Side-chain choices in a minibinder for an anti-sigma factor antagonist

A binder for this site must cover exposed leucine, valine and phenylalanine side chains while accommodating the serines, glutamines and arginine among them, polar groups that are costly to take out of water. The target is an anti-sigma factor antagonist from Actinomycetota, possibly a single domain of it, and the binder has 94 residues. All structures and binding effects here are computed; none is measured.

Target sequence: MPLTTTSTSTADSVVITLVGDLDAAGAPILADDVERALQRDVKRLVLDLNELNYLSSAGLRQLVYAQQKMNDDVQIVLVGANTRVAQTIRLVGFDQSVVMTDQLPE

Starting binder: SFRKILKMFRDFINENEGELRRVFGAVGDPGFVERYFSIIDKLEAMVADPSTPRKKIKLAIIGAVASFLGELDENSAELYRKATKALQDFWRNN

Structure prediction before any mutation:
């Protein structure tokens, strides 16, 4: 299922909602969204994964790359990863570098 | 520890060197093995340098592993399976 994204902003954060599959085809789509979000000098990048069905190794590499590109004081928050997606994130230890949670910040 | 995961990474490449050279040579990347040994060497140097923040080292290692897995996934289901099993075993034992 092709990846689609939407973005919203708050005072300190950008929320990117991911729907479908984050794979090799989806990675550039997310990369563009992240680049736009970084123009806003945010403290948090929230990725809403509640409707993300699949995360490939290529998709995972893009998530890690996004964290590597950010300033040290910007926090990535991954919201609502399903069991398979969470297992992929934990496989490389990326869960140790991001916040993983079930609920979007209010 | 960082040393243990980098040793596992290096050991995996050494143990599968022939197949890695065969697979990546066939797709026009004959320097694949040397490139990842160079990456691991740089990561080991970061670990040895007390001035490098540990968060930065961790993220660099994670990134290298994710890149490696992605390239295996694109080019060899068998090598990908072996690499993911090695990582799963590593996390279970550490």
């Amino acid at each position: 299922m092709p990846l689609t994204t939407t973005s919203t902003s708050t005072a300190d954060s950008v929320v990117i909602t991911l729907v479908g599959d984050l794979d090799a085809a989806g990675a550039p789509i997310l990369a563009d969204d992240v680049e736009r979000a970084l123009q806003r000098d945010v403290k948090r990048l929230v990725l809403d994964l509640n409707e993300l069905n699949y995360l490939s190794s290529a998709g995972l590499r893009q998530l890690v790359y996004a964290q590597q590109k950010m300033n040290d004081d910007v926090q990535i928050v991954l919201v609502g990863a399903n069991t398979r997606v969470a297992q992929t994130i934990r496989l490389v230890g990326f869960d140790q570098s991001v916040v993983m949670t079930d609920q979007l910040p209010e | 520890s960082f040393r243990k995961i980098l040793k596992m990474f290096r050991d995996f490449i050494n143990e599968n060197e022939g197949e890695l050279r065969r697979v990546f040579g066939a797709v026009g990347d004959p320097g694949f093995v040397e490139r990842y040994f160079s990456i691991i060497d740089k990561l080991e140097a970061m670990v040895a340098d007390p001035s490098t923040p540990r968060k930065k080292i961790k993220l660099a290692i994670i990134g290298a592993v994710a890149s490696f897995l992605g390239e295996l996934d694109e080019n060899s289901a068998e090598l990908y399976r072996k690499a993911t099993k090695a990582l799963q075993d590593f996390w279970r034992n550490n």

At the start, the binder's third helix lays Leu59, Ile62, Val65 and Ala66 against the target, while its Lys58 and Ser67 hydrogen-bond to target Gln96 and Arg61, respectively. The fourth helix gathers Thr84, Leu87 and Trp91 around target Leu91, and its Tyr80 hydrogen-bonds to target Ser57. Each step makes one or more replacements in the incumbent, the best design so far, and is judged against it.

1. Do isoleucine in place of Leu87 and leucine in place of Gln88 damage binding? They don't; predicted binding is stable. On the binder's fourth helix, Ile87 rests against target Leu91 as the leucine does, and Leu88 settles onto that same residue, which the glutamine only grazes. Binder Ile62 and Trp91, however, lose touch with target Gly93, so gain and loss may cancel. The starting design remains the incumbent.

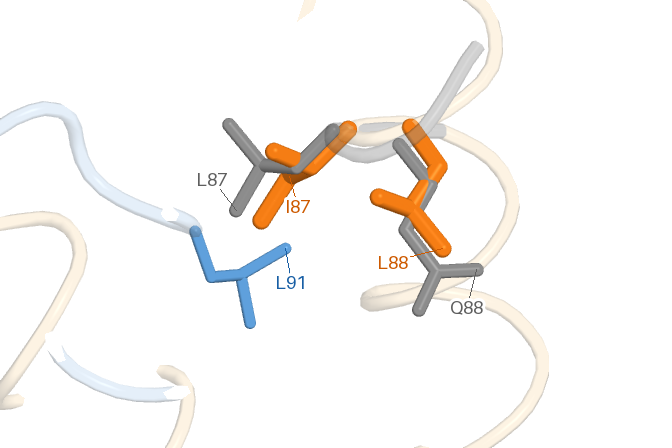
Isoleucine in place of Leu87 and leucine in place of Gln88 near target Leu91, with old side chains gray, new ones orange and target residues blue. In every panel, a dashed line is a polar contact in that particular model; the discussion ignores those that don't recur across predictions.

2. Would glutamate in place of Asp73 be expected to raise or lower binding? Raise it, most likely. The aspartate, on the third helix, hardly reaches target Ser57. Glutamate hydrogen-bonds to target Tyr54 and the Ser57 backbone and lies against Ser56. Its extra methylene probably brings the same charge within reach of these donors, outweighing the loss of contact between target Gly93 and binder Ile62 and Trp91. Glu73 is carried forward.

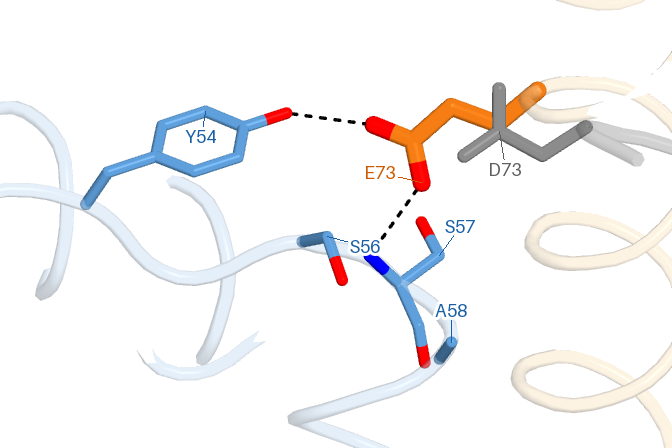
Glutamate in place of Asp73, with target Tyr54, Ser56, Ser57 and Ala58.

3. Does glutamine in place of Gly63 hurt or help binding? It hurts, by prediction. The glycine's backbone, in the third helix, hydrogen-bonds to target Arg61; glutamine trades that bond for contact with target Val64. Despite gains elsewhere, binder Ala66 also parts from Arg61, and binder Lys58 loses its bond to target Gln96. A long side chain here may shift how the helix sits. Gly63 stays.

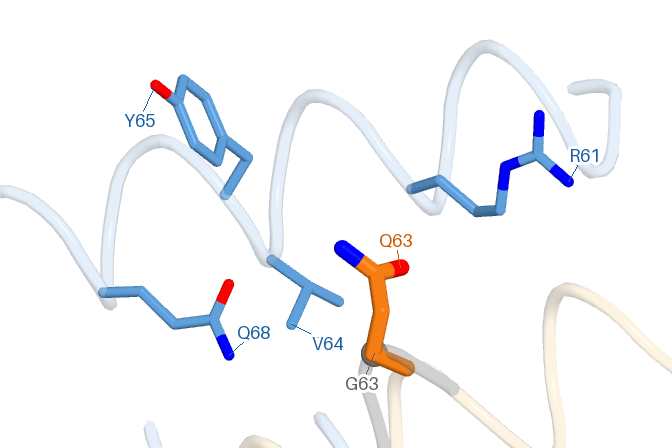
Glutamine in place of Gly63, with target Arg61, Val64, Tyr65 and Gln68.

4. Do tyrosine in place of Ser67 and tryptophan in place of Glu73 damage binding? They do; predicted binding suffers greatly. Tyr67 leans on target Arg61 without the serine's hydrogen bond, and Trp73 finds no lasting partner, giving up the bonds to target Tyr54 and Ser57. Binder Tyr80 loses its bond to Ser57 too. Lost polar pairing is the likely cost, though neither third-helix replacement can be blamed alone. Both are dropped.

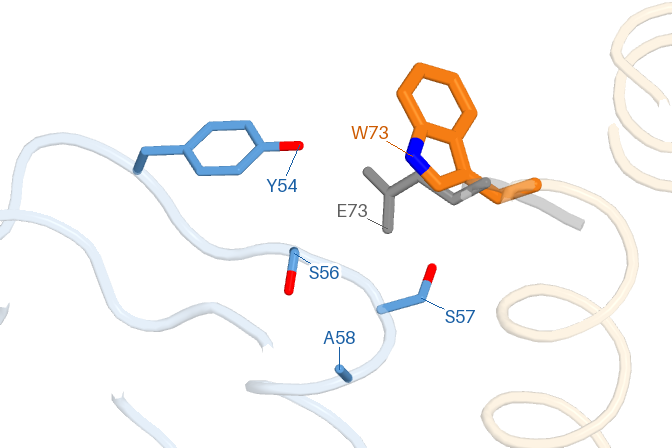
Tryptophan in place of Glu73, with target Tyr54, Ser56, Ser57 and Ala58.

5. Relative to the incumbent, would glutamate in place of Ala77 and phenylalanine in place of Tyr80 raise or lower binding? Neither; it is expected to stay about level. Position 77, on the fourth helix, has no persistent target contact in either form. Phe80 lacks the hydroxyl that bonds to target Ser57 and merely brushes that residue, suggesting that the bond adds little net stability. The incumbent stands.

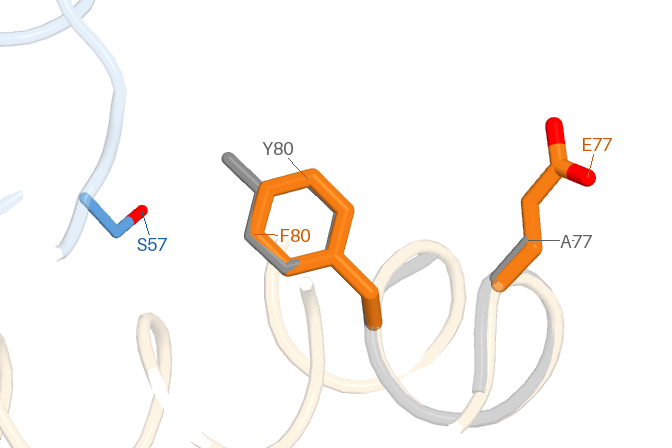
Phenylalanine in place of Tyr80 and glutamate in place of Ala77, with target Ser57.

6. Does tryptophan in place of Val65 hurt or help binding? Neither, as modelled. The incumbent's valine, on the third helix, only skims target Val92, whereas the indole ring lies against it, and binder Ile62 regains target Gly93. The contacts do not explain why the added packing brings no benefit. Tryptophan is not kept.

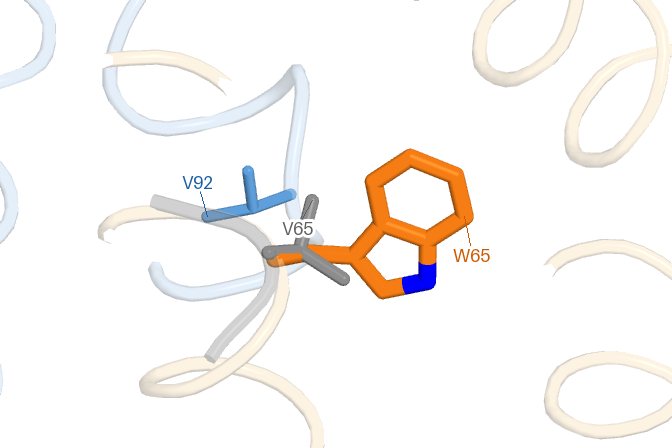
Tryptophan in place of Val65, with target Val92.

7. Do isoleucine in place of Thr52 and valine in place of Thr84 damage binding? They don't; computed binding holds steady. Position 52 lies in a binder loop and engages the target with neither side chain. On the fourth helix, valine meets target Leu91 just as the similarly shaped threonine does, so the hydroxyl seems dispensable. The incumbent is unchanged.

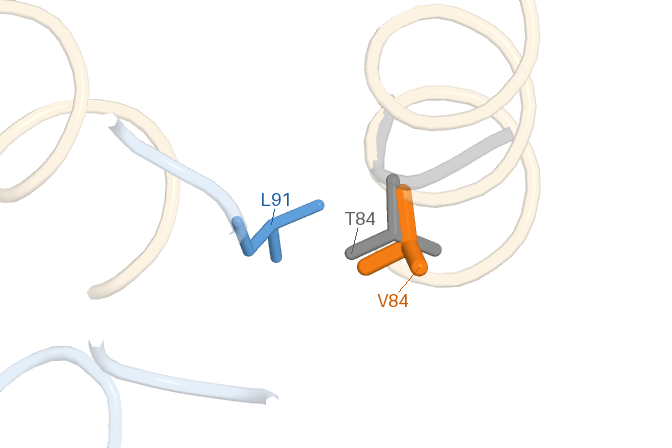
Valine in place of Thr84, with target Leu91.

8. Would glutamate in place of Ala60 and leucine in place of Val65 be expected to raise or lower binding? Raise it, most likely. Both sit on the third helix. Position 60 stays at the fringe of target Gln68, while Leu65 closes onto target Val92, which valine scarcely reaches. Binder Ile62, Leu69 and Glu73 gain packing against target Gly93, Leu91 and Ser57, respectively. The whole helix may be better seated, but neither replacement is tested alone. Both are carried forward.

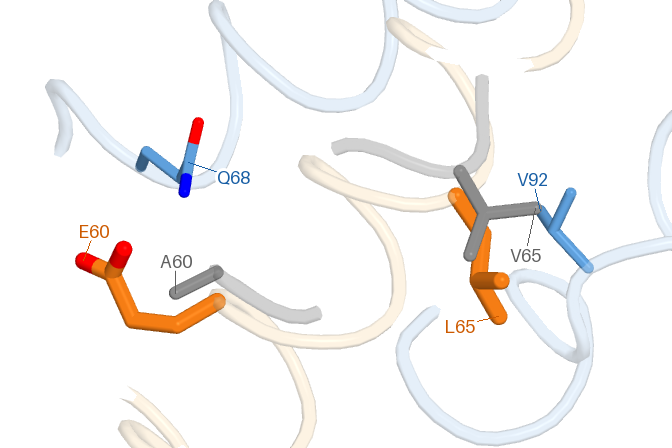
Leucine in place of Val65 and glutamate in place of Ala60, with target Gln68 and Val92.

9. Does phenylalanine in place of Leu59 hurt or help binding? It hurts predicted binding badly. The leucine, on the third helix, nestles against target Gln67 and Gln68. Phenylalanine keeps both, reaches target Ser97 and bonds through its backbone to Gln68, while binder Lys55 forms a salt bridge with target Asp72. Yet binder Ile62 and Glu73 lose their packing against target Gly93 and Ser57, so the rigid ring may nudge the helix out of position. Leu59 stays.

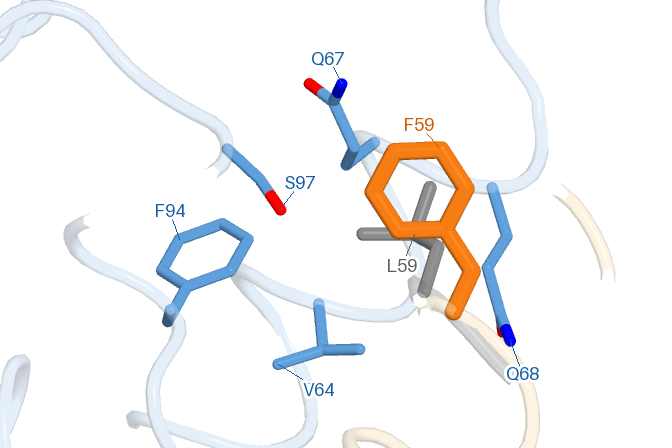
Phenylalanine in place of Leu59, with target Val64, Gln67, Gln68, Phe94 and Ser97.

10. Does tryptophan in place of Leu59 damage binding? It does; modelled binding falls steeply. Where leucine meets target Gln67 and Gln68, tryptophan spreads across Val64, Gln67, Phe94 and Ser97, and its backbone hydrogen-bonds to Gln68. These contacts do not account for the drop, though an aromatic ring may simply fit this spot poorly. The incumbent stands.

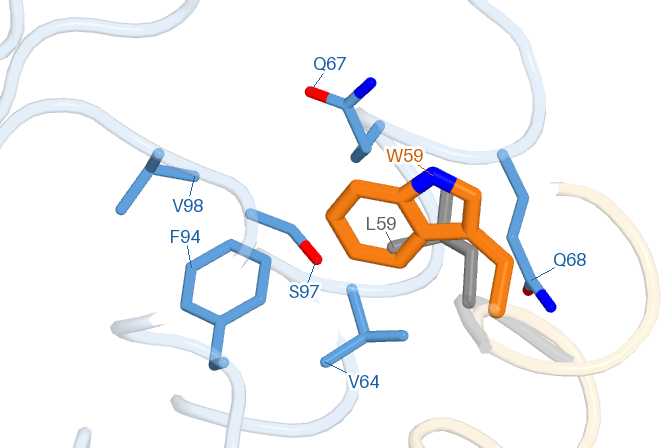
Tryptophan in place of Leu59, with target Val64, Gln67, Gln68, Phe94, Ser97 and Val98.

11. Would alanine in place of Leu59 be expected to raise or lower binding? Lower it, most likely, though less than the aromatic rings do. Alanine retains target Gln68 and adds a backbone hydrogen bond to it, but lets go of Gln67, and binder Glu73 loses packing against target Ser57. Leucine appears to fill space that a methyl group leaves empty, without the bulk of a ring. It is retained.

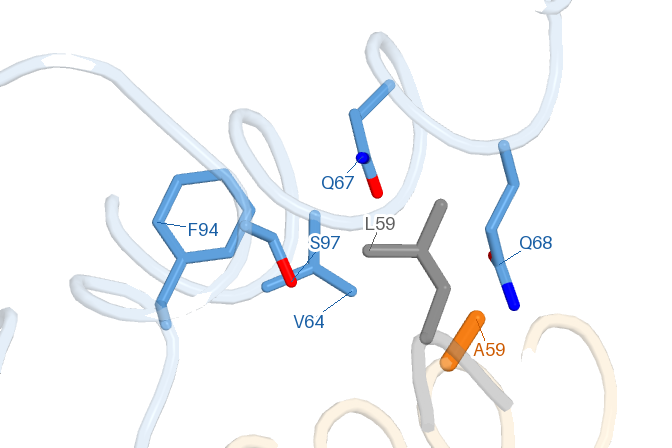
Alanine in place of Leu59, with target Val64, Gln67, Gln68, Phe94 and Ser97.

12. Does tyrosine in place of Ile62 hurt or help binding? Neither, according to the prediction. From the third helix, tyrosine covers target Val64, Val92, Gly93 and Phe94 as isoleucine does, and adds a hydrogen bond to the Gly93 backbone. That gain may be offset by the cost of taking a hydroxyl out of water, or by binder Glu73 easing off target Ser57. Tyrosine is not kept.

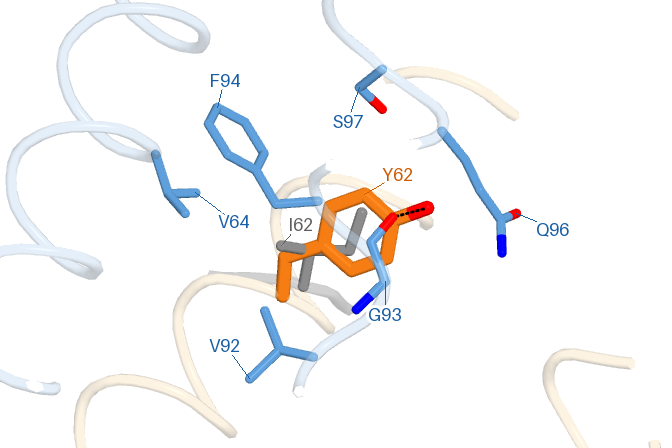
Tyrosine in place of Ile62, with target Val64, Val92, Gly93, Phe94, Gln96 and Ser97.

13. Does alanine in place of Ile62 damage binding? It doesn't; predicted binding improves. Alanine still touches target Val92 and Phe94 but gives up Val64 and Gly93, and binder Trp91 loses contact with target Val92. The contacts offer no explanation for the gain. Alanine favors a helix more than isoleucine or tyrosine does, which may contribute. Ala62 is carried forward.

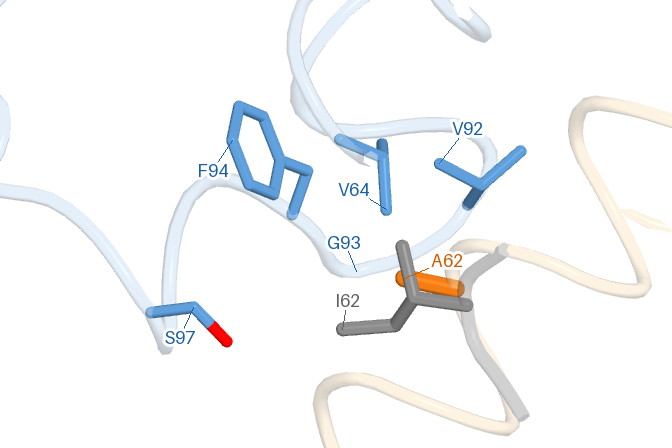
Alanine in place of Ile62, with target Val64, Val92, Gly93, Phe94 and Ser97.

14. Would phenylalanine in place of Ala66 and asparagine in place of Glu73 be expected to raise or lower binding? Lower it, most likely by a wide margin. In the incumbent's third helix, Ala66 tucks against target Leu60 and Arg61, and Glu73 bonds to target Tyr54 and the backbone of Ser57 and Ala58. The variant cannot be placed reliably on the target, so its contacts are unknown. Crowding by the ring and the shorter, uncharged asparagine are both plausible causes. Neither is kept.

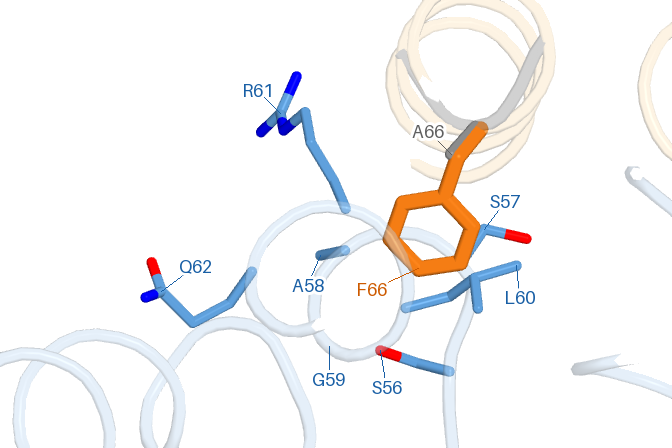
Phenylalanine in place of Ala66, laid onto the incumbent's pose, with target residues Ser56 through Gln62.

15. Does alanine in place of Gly70 hurt or help binding? It helps, as computed. The glycine, on the third helix, makes only glancing contact with target Ser57 and Ala58. Alanine fits against both and against target Arg61, while binder Tyr80 gains packing against Ser57. The methyl group probably fills a small gap and may also steady the helix. Ala70 is carried forward.

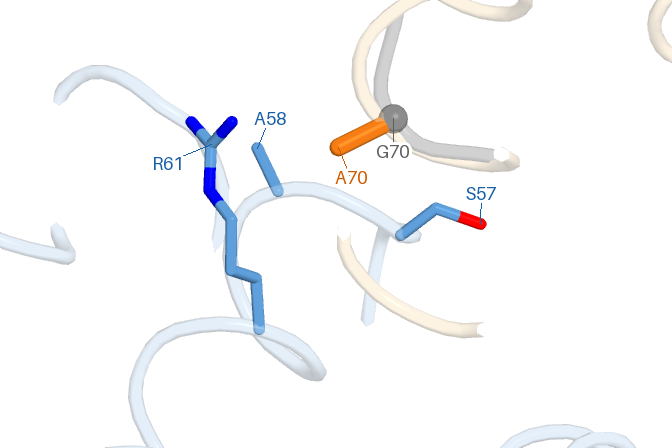
Alanine in place of Gly70, with target Ser57, Ala58 and Arg61.

16. Do tryptophan in place of Leu59 and histidine in place of Glu73 damage binding? They do; predicted binding suffers severely. Trp59 keeps target Gln67 and Gln68 but exchanges Phe94 for Val64. His73 forfeits glutamate's bonds to the backbone of target Ser57 and Ala58 and just grazes Tyr54, while binder Ala70 and Tyr80 lose packing nearby. Tryptophan alone is very costly in step 10, so histidine's share is uncertain. Both are dropped.

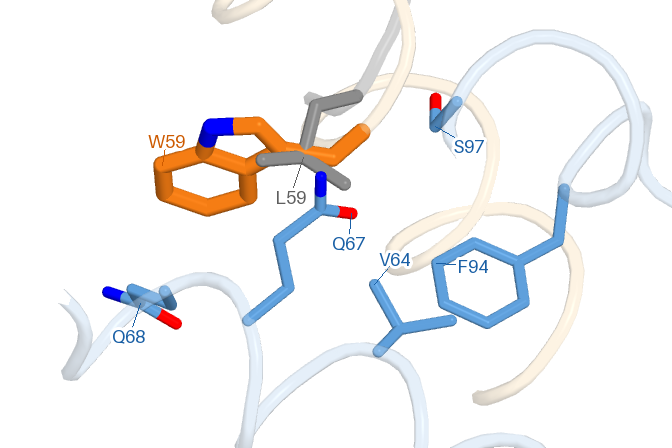
Tryptophan in place of Leu59, with target Val64, Gln67, Gln68, Phe94 and Ser97.

17. Relative to the incumbent, would histidine in place of Tyr80 raise or lower binding? Neither; predicted binding is about the same. Histidine preserves the hydrogen bond to target Ser57 without tyrosine's packing there, and binder Ala70 and Thr84 slip from target Ala58 and Leu91. As in step 5, this fourth-helix position seems tolerant of different rings. Tyr80 stays.

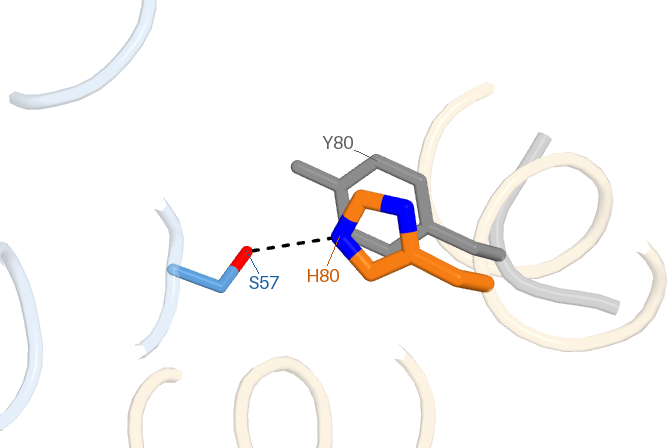
Histidine in place of Tyr80, with target Ser57.

The best design overall is the one from step 15, carrying Glu60, Ala62, Leu65, Ala70 and Glu73. It is predicted to bind far better than the start, and its interface is modelled with confidence.

Final binder: SFRKILKMFRDFINENEGELRRVFGAVGDPGFVERYFSIIDKLEAMVADPSTPRKKIKLEIAGALASFLAELEENSAELYRKATKALQDFWRNN

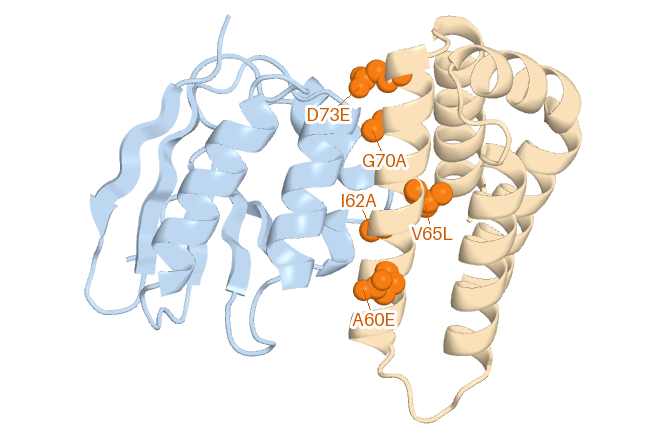
The whole final complex, with the target pale blue, the binder pale orange and side chains that differ from the start as orange spheres.

The predictions favor a binder whose third helix lies close along the target. Binder position 73 does best with glutamate, which reaches the backbone of target Ser57 and Ala58, and position 59 with leucine, set against target Gln67, Gln68 and Phe94. Small residues suit the stretch between: alanine at 62 against target Val92 and Phe94, glycine at 63, and alanines at 66 and 70 beside target Arg61. Binder Leu65, favored together with Glu60, covers target Val92. Binder Leu69, Thr84, Leu87 and Trp91 surround target Leu91, with similar side chains tolerated at 84 and 87, as are other rings at 80.

The predictions disfavor aromatic rings or alanine at binder position 59 and glutamine at 63. They also count against every tested pair that removes Glu73, including those that put a ring at 66 or 67. Added bulk at 62 or 65 is not enough to improve predicted binding: this target appears to reward side chains sized to their space over those that simply touch more of it.